Scientist: An arginine on one strand of this Bacillales thioesterase meets both a tyrosine and a glutamate of our antibody Fv. How do substitutions around that site fare?

The target is: MFTKQINVRFSECDGLGHVNNTTYYVYMEEARVDLFSLFIPTLDLNEWNLIVASTRCDYLRQVTFAETITVYTWLSRIGSSSMMIEHALQNADGLWVARGQAVMISYDYKDQQATPITADVREILSKHMSAPDGVPDIR

The starting Fv is: VH: EVQLVQSGAEVKKPGSSVKVSCKASGYDFDWYYMHWVRQAPGQGLEWIGEIIPVIDTTNYNQKFKDRATLTVDKSTSTAYMELSSLRSEDTAVYYCARDGPTTSPGGYFAIWGQGTLVTVSS VL: DIQMTQSPSSVSASVGDRVTITCKASQGVSNLLAWYQQKPGKSPKLLIYAGGNLHSGVPSRFSDSGSGTDFTLTISSLQPEDFATYFCQQFYDDTLTFGGGTKVEIK

Co-folded model of the target and the binder:
Amino acid sequence: MFTKQINVRFSECDGLGHVNNTTYYVYMEEARVDLFSLFIPTLDLNEWNLIVASTRCDYLRQVTFAETITVYTWLSRIGSSSMMIEHALQNADGLWVARGQAVMISYDYKDQQATPITADVREILSKHMSAPDGVPDIR
Amino acid sequence: EVQLVQSGAEVKKPGSSVKVSCKASGYDFDWYYMHWVRQAPGQGLEWIGEIIPVIDTTNYNQKFKDRATLTVDKSTSTAYMELSSLRSEDTAVYYCARDGPTTSPGGYFAIWGQGTLVTVSS
Amino acid sequence: DIQMTQSPSSVSASVGDRVTITCKASQGVSNLLAWYQQKPGKSPKLLIYAGGNLHSGVPSRFSDSGSGTDFTLTISSLQPEDFATYFCQQFYDDTLTFGGGTKVEIK
């Protein structure tokens, strides 16, 4: 699995004093950067070969300004060109605050089509399929 | 409470097509891979393919890719497997199966439909 | 495709016997292998997945061993309800493949 720590910023909170629901998707996207680097080691946008086709987020607990959140990321399925990406967000007290998923596709932008995940990348990805303990399952 | 309920048995002539349905309940249908597996009488299990319903992306066993079509209807939580150009060797029980929990590596099947017998005879 | 070669194709055994079924992959599959039990006219039932994880409700007399290419399912003391066909299945690759099955019959 991958881990990313995020410090909640003042501007990320809404008028109710809590992190805006849409901002959780930004946290999950930031947490995927280590995964992106397996496909694009330089992170060069001219070499980009990934599409995020769909994402979802379930909100479990409120999060406020100045909190630290850890985002855990793992894969639950690696298909031929598609991947199911799992996210779980935990606060500093060890409580789960959000659960998310993303479907990602290996993609050729020049030819506008999905491409097979290479054997080398598949081997590396297969080592990141374990969830942290106690993560809420999706429904 | 997770259930996969398949359509009833079918008898088909060679050269025709069959479409088997699989109605899912008790989980978030869009966000789990659905798989199809078949078993000819007295034979082993053979994976046909998978679909991820949220985006309709499919992956097929190469043996079936020219004849099999996997689709979903997200509004009814129903998956479909269509097999065209039927031959007598396509006589089999066809199963739908859901991927395992999202906290473990996927590709094994704890949840199976009851099976649909498709008989292809002249 | 990763070929799964299962042996023996059948075994005759008595209640109380130790039964060992082997499964060999044509290339390494890490520990990403599952075992299923199937009785006539029924859907397969998951026994074990991903190296030693017994599915809920599976008796402790079922165990597995191996990684990479060579895997074994063991039934330590065969019971009447264990007479069935057993399949291995790898889930390492993007194409999922099953072993040919092992029928465990009453001697």
């Amino acid at each position: 699995m991958f881990t990313k720590q995020i410090n909640v910023r003042f501007s990320e909170c809404d008028g109710l004093g809590h992190v805006n629901n849409t901002t959780y998707y930004v946290y999950m996207e930031e947490a995927r950067v280590d995964l992106f680097s397996l496909f694009i080691p330089t992170l060069d946008l001219n070499e980009w070969n990934l599409i995020v086709a769909s994402t979802r987020c379930d909100y479990l607990r409120q999060v406020t300004f100045a909190e630290t959140i850890t985002v855990y990321t793992w894969l639950s399925r690696i298909g031929s060109s598609s991947m199911m990406i799992e996210h779980a967000l935990q606060n500093a007290d060890g409580l789960w605050v959000a659960r998310g998923q993303a479907v990602m596709i290996s993609y050729d932008y020049k030819d506008q089509q999905a491409t097979p995940i290479t054997a080398d990348v598949r081997e590396i990805l297969s080592k990141h399929m374990s969830a942290p303990d106690g993560v809420p399952d999706i429904r | 409470e997770v259930q996969l309920v398949q359509s009833g048995a079918e008898v088909k002539k060679p050269g025709s097509s069959v479409k088997v349905s699989c109605k899912a309940s008790g989980y978030d249908f869009d966000w789990y891979y659905m798989h199809w597996v078949r078993q000819a009488p007295g034979q082993g299990l053979e994976w046909i393919g998978e679909i991820i319903p949220v985006i309709d992306t499919t992956n097929y066993n190469q043996k079936f890719k020219d004849r099999a079509t996997l689709t979903v209807d997200k509004s009814t939580s129903t998956a479909y497997m269509e097999l065209s150009s039927l031959r007598s060797e396509d006589t089999a029980v066809y199963y739908c199966a859901r991927d395992g929990p999202t906290t473990s590596p996927g590709g094994y099947f704890a949840i199976w439909g009851q099976g649909t017998l498709v008989t292809v005879s002249s | 495709d990763i070929q799964m070669t299962q042996s023996p194709s059948s075994v005759s055994a008595s209640v109380g016997d130790r039964v060992t079924i082997t499964c060999k992959a044509s290339q390494g599959v890490s520990n990403l292998l599952a075992w299923y039990q199937q009785k006539p006219g029924k859907s397969p039932k998951l026994l074990i997945y991903a190296g030693g994880n017994l599915h809920s409700g599976v008796p402790s007399r079922f165990s597995d061993s191996g990684s990479g290419t060579d895997f074994t399912l063991t039934i330590s003391s065969l019971q009447p309800e264990d007479f069935a066909t057993y399949f291995c299945q790898q889930f390492y690759d993007d194409t999922l493949t099953f072993g040919g099955g092992t029928k465990v019959e009453i001697k």

Colleague: That is the target's Arg77. Every structure and outcome here reflects a computed picture of the interface, with nothing measured at the bench. Numbering runs sequentially along each chain; antibody residues carry VH or VL, and unmarked residues are the target's.

Scientist: Take VH D28F/Y32I/I55M/D99E. VH Asp28 pairs with Arg56 and bonds to Arg139's backbone, VH Tyr32 touches Ile138, VH Ile55 covers Ala53, Val103 and Ile105, and VH Asp99 grazes Ser76 and Arg77.

Colleague: The set is predicted to be damaging. VH Glu99 gains a salt bridge to Arg77, and VH Ile32 and Met55 keep their predecessors' partners, but VH Phe28 merely rests against Arg56. Lost polar contacts there, with others lost at Met84 and Ser80, may outweigh the gain.

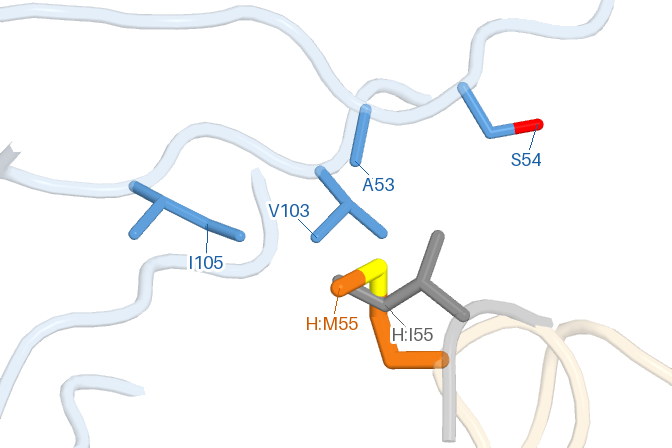
VH I55M beside Ala53, Val103 and Ile105, with the old side chain gray, the new orange and target residues blue. Here and below, any dashes link polar atoms that lie close in one sampled model; the description keeps to bonds found in a majority of the models.

Scientist: What about VH I52M/I55Y/N59H with VL D94W? Besides VH Ile55's patch, VH Ile52 touches Met84, VH Asn59 touches Ser80, and VL Asp94 bonds to Ser80 and pairs with Arg122.

Colleague: Expected affinity falls sharply, and no reliable binding arrangement emerges. Crowding by larger side chains is plausible, as is the missing charge pair, but no single substitution can be blamed.

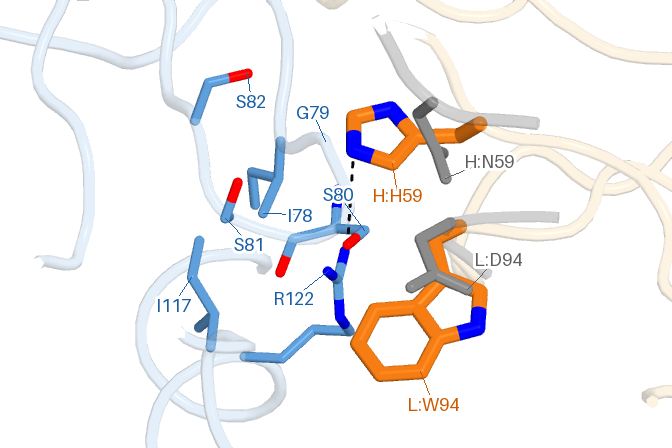
VL D94W and VH N59H near Ser80 and Arg122.

Scientist: And VH D28Q/W31Y/T57S/T102I? VH Asp28 has its Arg56 bridge, and VH Trp31 spans Ser54 to Arg56, Met84, and Gln101 to Val103. VH Thr57 skims Ser82 and Ile105, while VH Thr102 hydrogen-bonds to Trp74, Arg99 and Asp137.

Colleague: This is predicted to be severely damaging, leaving the Fv's placement uncertain. A smaller ring at VH 31 and a missing hydroxyl at VH 102 could both contribute.

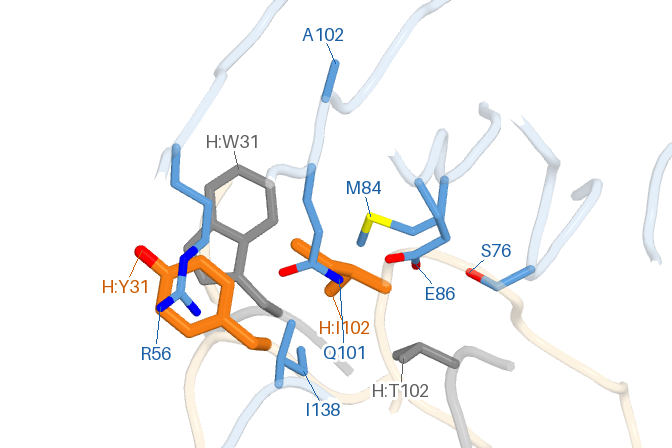
VH W31Y/T102I overlaid on the earlier pose, near Met84, Glu86 and Gln101.

Scientist: How does VH D28N do, given that aspartate's links to Arg56 and Arg139?

Colleague: It is expected to enhance affinity and becomes the current lead. VH Asn28 gives up the salt bridge but hydrogen-bonds to Arg139's backbone. Apparently a compact polar group suffices here, though the contacts don't explain why the neutral one does better.

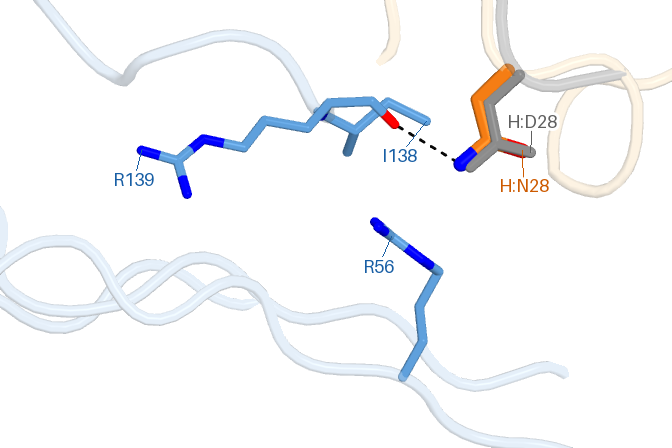
VH D28N with Arg56, Ile138 and Arg139.

Scientist: On that lead, consider VH S104K/G106Q. VH Ser104 brushes Ser76 and Met129, and VH Gly106 bonds backbone to backbone with Ser76.

Colleague: The pair is expected to reduce affinity greatly, with no dependable pose to inspect. Backbone pairing needs a close approach, which glycine may permit and glutamine obstruct, but the lysine could also be responsible.

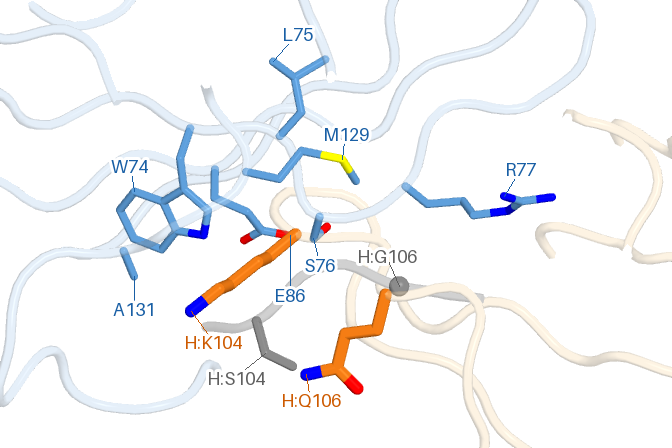
VH S104K/G106Q overlaid on the earlier pose, near Ser76 and Met129.

Scientist: What happens with VL Y92F? In the current lead, that tyrosine only grazes Arg122, Glu123 and Ser126.

Colleague: It is predicted to be tolerated, with no real change, so the lead keeps tyrosine. VL Phe92 lies against Ser126, suggesting the hydroxyl adds little on this helix.

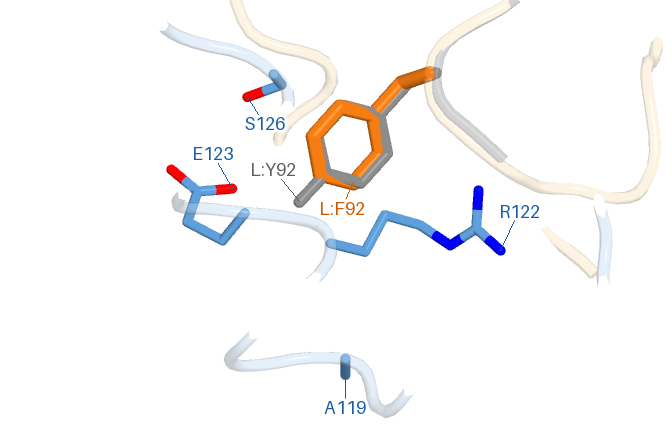
VL Y92F beside Arg122, Glu123 and Ser126.

Scientist: And VH W31I, replacing the ring that lies across Arg56, Met84, Val103 and their neighbors?

Colleague: A large reduction in affinity is expected. VH Ile31 reaches only Gln101 and Ile138, and other VH residues lose their packing against Ile105 and Ile138. A branched side chain probably cannot cover these strands as a flat indole does.

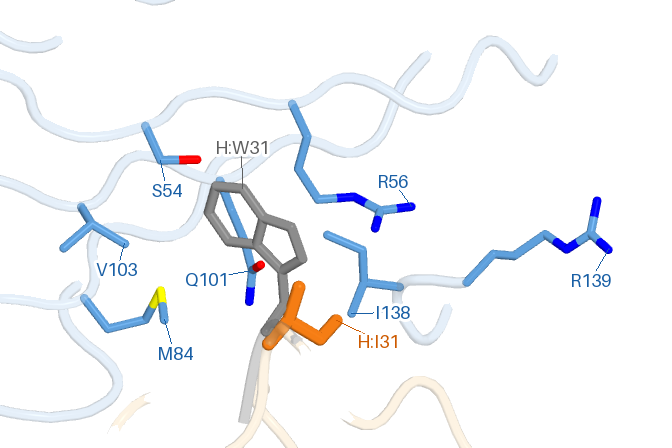
VH W31I among Arg56, Met84, Gln101 and Ile138.

Scientist: What does VH W31G do on that same stretch of strands?

Colleague: It too is predicted to be very damaging. VH Gly31 makes a backbone hydrogen bond to Gln101, VH Ile52 shifts from Met84 to Val103, and VH Val54 meets Ser54. Those adjustments seem a poor replacement for the ring's broad surface.

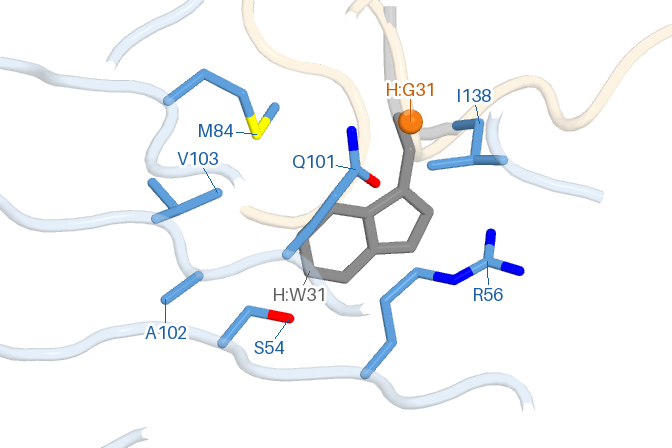
VH W31G with Ser54, Met84, Gln101 and Val103.

Scientist: Consider VH Y33E. The tyrosine leans on Arg77 and Met84 and hydrogen-bonds to Ser82.

Colleague: That is expected to reduce affinity steeply, and no trustworthy pose results. Glutamate could in principle pair with arginine, but it removes the aromatic packing and may repel VH Glu50, which already engages Arg77.

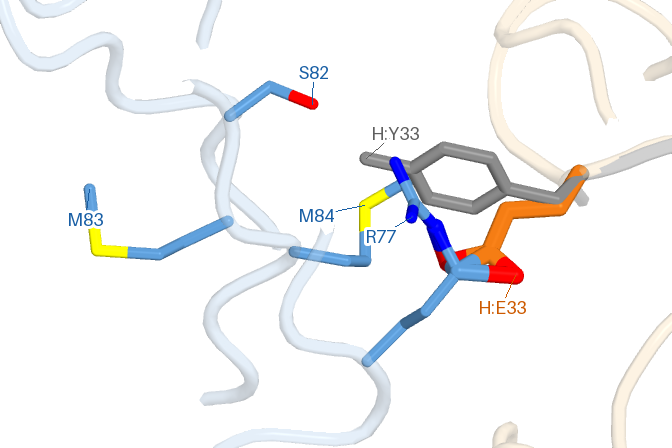
VH Y33E beside Arg77, Ser82 and Met84.

Scientist: How about VL Y92N, at the tyrosine skimming the helix around Glu123?

Colleague: The prediction is that it is tolerated without gain, and it isn't carried forward. VL Asn92 has no lasting contact; VL Asp93 gains a backbone bond to Arg77, while VL Asp94 loses its bond to Ser80. With phenylalanine also neutral, this position looks permissive.

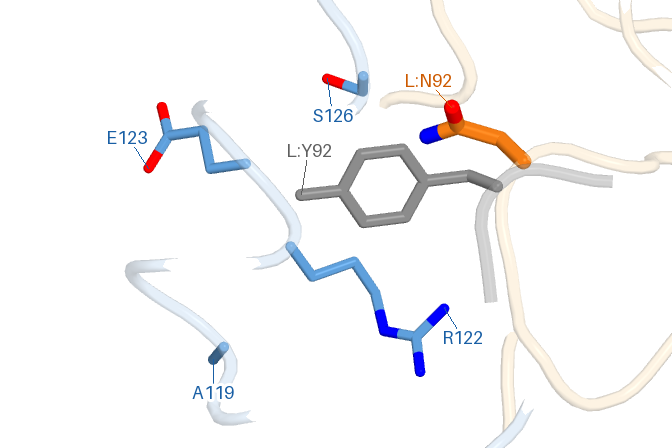
VL Y92N near Arg122, Glu123 and Ser126.

Scientist: And VH Y33S/T102R/T103W/P105V? VH Tyr33 sits against Arg77 and Met84, VH Thr102 bonds to Trp74 and Arg99, VH Thr103 touches Val135, and VH Pro105 touches Met129.

Colleague: Together they are predicted to be highly damaging, and the new contacts can't be assigned. Losing the tyrosine ring again may matter, as may placing an arginine near Arg99 or reshaping CDR-H3.

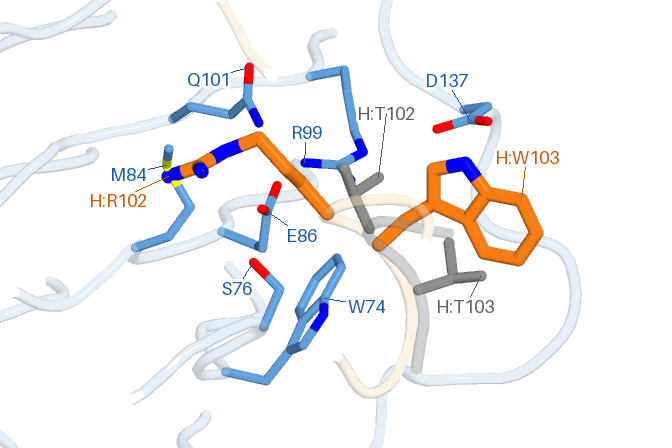
VH T102R/T103W overlaid on the earlier pose, near Trp74, Glu86 and Arg99.

Scientist: Take VH Y32P/I55F with VL L32K/Y92F. VH Tyr32 contacts Ile138 and VH Ile55 the Ala53 patch, while VL Leu32 and Tyr92 lightly touch Met129 and the helix, respectively.

Colleague: Predicted affinity drops heavily, and the Fv finds no convincing placement. VL Y92F is tolerated alone, so suspicion falls on the others: proline might distort the loop beside VH Trp31, or phenylalanine might overfill the patch.

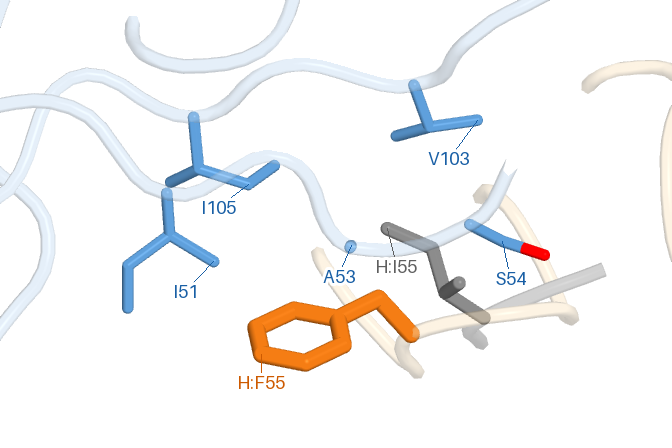
VH I55F against Ala53, Val103 and Ile105.

Scientist: What of VH I55V/T102S? VH Ile55 covers Ala53, Val103 and Ile105; VH Thr102 touches Glu86 and Ile138 besides bonding to Trp74 and Arg99.

Colleague: This variant is predicted to be advantageous, and both substitutions join VH D28N in the current lead. VH Val55 still meets Ala53 and Val103, and VH Ser102 keeps the bonds to Trp74 and Arg99. Each loses a carbon and some packing, perhaps easing the fit, but their contributions can't be separated.

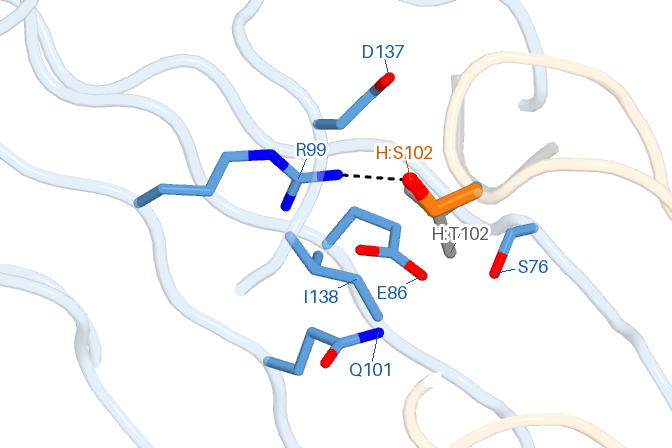
VH T102S among Glu86, Arg99 and Ile138.

Scientist: From there, how does VH S102E/P105I fare? The serine holds those Trp74 and Arg99 bonds, and the proline rests on Met129.

Colleague: It is expected to reduce affinity markedly. VH Ile105 still touches Met129, but VH Glu102 loses the hydrogen bonds and sits close to Asp137. Repulsion between the acids is a likely cause, although losing proline's rigidity may add to it.

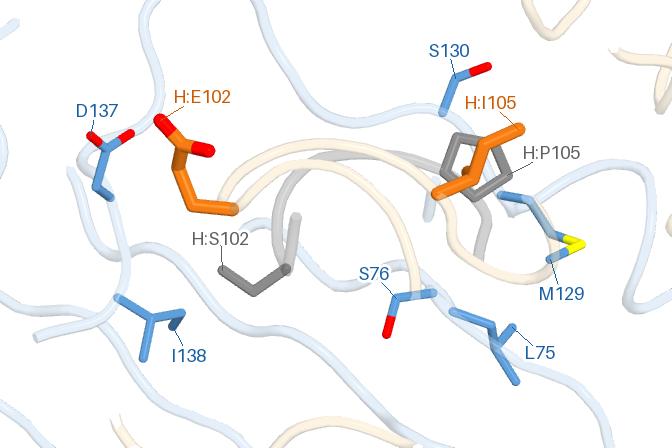
VH S102E/P105I near Met129 and Asp137, with the earlier binder overlaid on the new pose.

Scientist: And VH Y32H/D99E with VL S30N/L33R? VH Tyr32 touches Ile138, VH Asp99 hardly reaches Ser76 and Arg77, and neither VL residue has a stable contact.

Colleague: The combination is expected to enhance affinity, making it the current lead. VH Glu99 lies along Arg77 and forms a salt bridge, VL Asn30 bonds to Ser126, and VL Leu32 settles against Met129. VH His32 and VL Arg33 make no persistent contact. Glutamate's extra reach plausibly helps, but it also appears in an earlier, damaging set, and no variant isolates it.

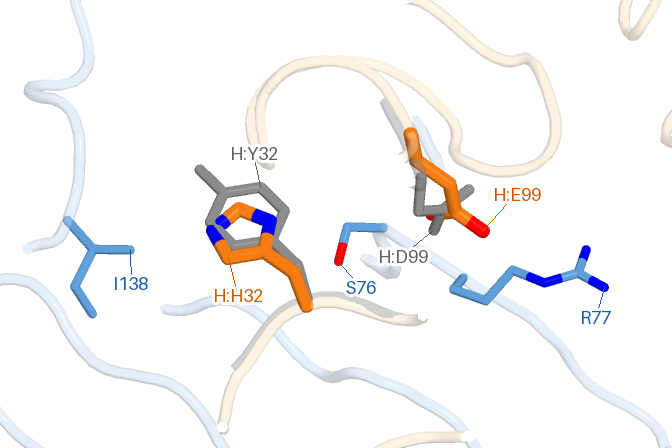
VH Y32H/D99E with Ser76, Arg77 and Ile138.

Scientist: What about VH W31A? In this lead the tryptophan still spans Ser54 to Arg56, Met84, and Gln101 to Val103.

Colleague: It is predicted to be damaging, so tryptophan stays. VH Ala31 just brushes Met84, Gln101 and Ile138, while VH Ile52 and Val54 shift as they do with glycine. Lost coverage again seems the cause. The penalty is smaller than for isoleucine or glycine, but the lead differs too.

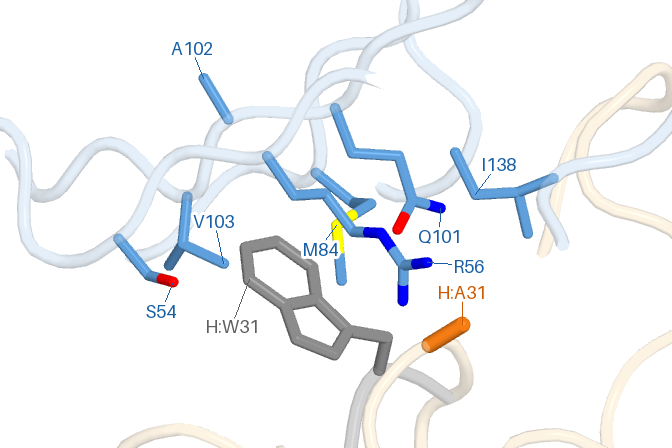
VH W31A beside Met84, Gln101 and Ile138.

Scientist: Which design comes out best overall?

Colleague: The one carrying VH D28N/Y32H/I55V/D99E/T102S and VL S30N/L33R. Its interface is modelled with confidence, and the substitutions together are predicted to be strongly advantageous over the start.

Its sequence is: VH: EVQLVQSGAEVKKPGSSVKVSCKASGYNFDWHYMHWVRQAPGQGLEWIGEIIPVVDTTNYNQKFKDRATLTVDKSTSTAYMELSSLRSEDTAVYYCAREGPSTSPGGYFAIWGQGTLVTVSS VL: DIQMTQSPSSVSASVGDRVTITCKASQGVNNLRAWYQQKPGKSPKLLIYAGGNLHSGVPSRFSDSGSGTDFTLTISSLQPEDFATYFCQQFYDDTLTFGGGTKVEIK

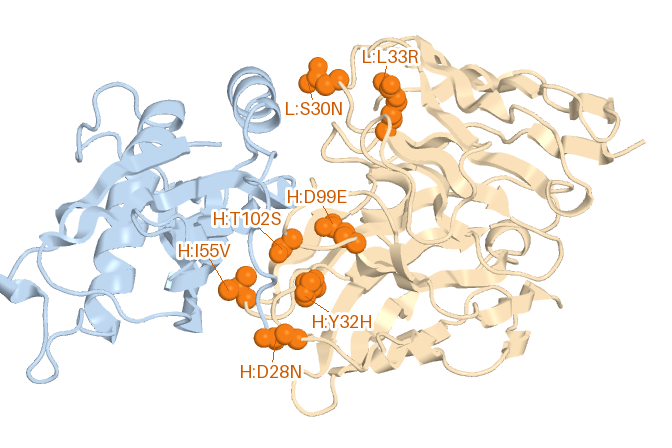
The whole final complex, with the target pale blue, the binder pale orange and side chains that differ from the start as orange spheres.

Scientist: So what does this target want from a binder?

Colleague: The predictions most clearly favor aromatic rings on its strands: VH Trp31 across Met84 and its neighbors, and VH Tyr33 against Arg77. They also prefer asparagine to aspartate at VH 28, by Arg139's backbone. With less certainty, since the evidence comes from combinations and contacts, they favor glutamates at VH 50 and 99 around Arg77, a small hydrophobic residue at VH 55, and a compact CDR-H3, with VH Ser102 bonding to Trp74 and Arg99, VH Pro105 on Met129 and VH Gly106 against Ser76. At the helix, VL Asn30 supplies a hydrogen bond and VL 92 accepts some variety. The predictions argue against giving up the ring at VH 31 or 33, putting an acid near Asp137, or crowding CDR-H2 and CDR-H3 with bulkier side chains.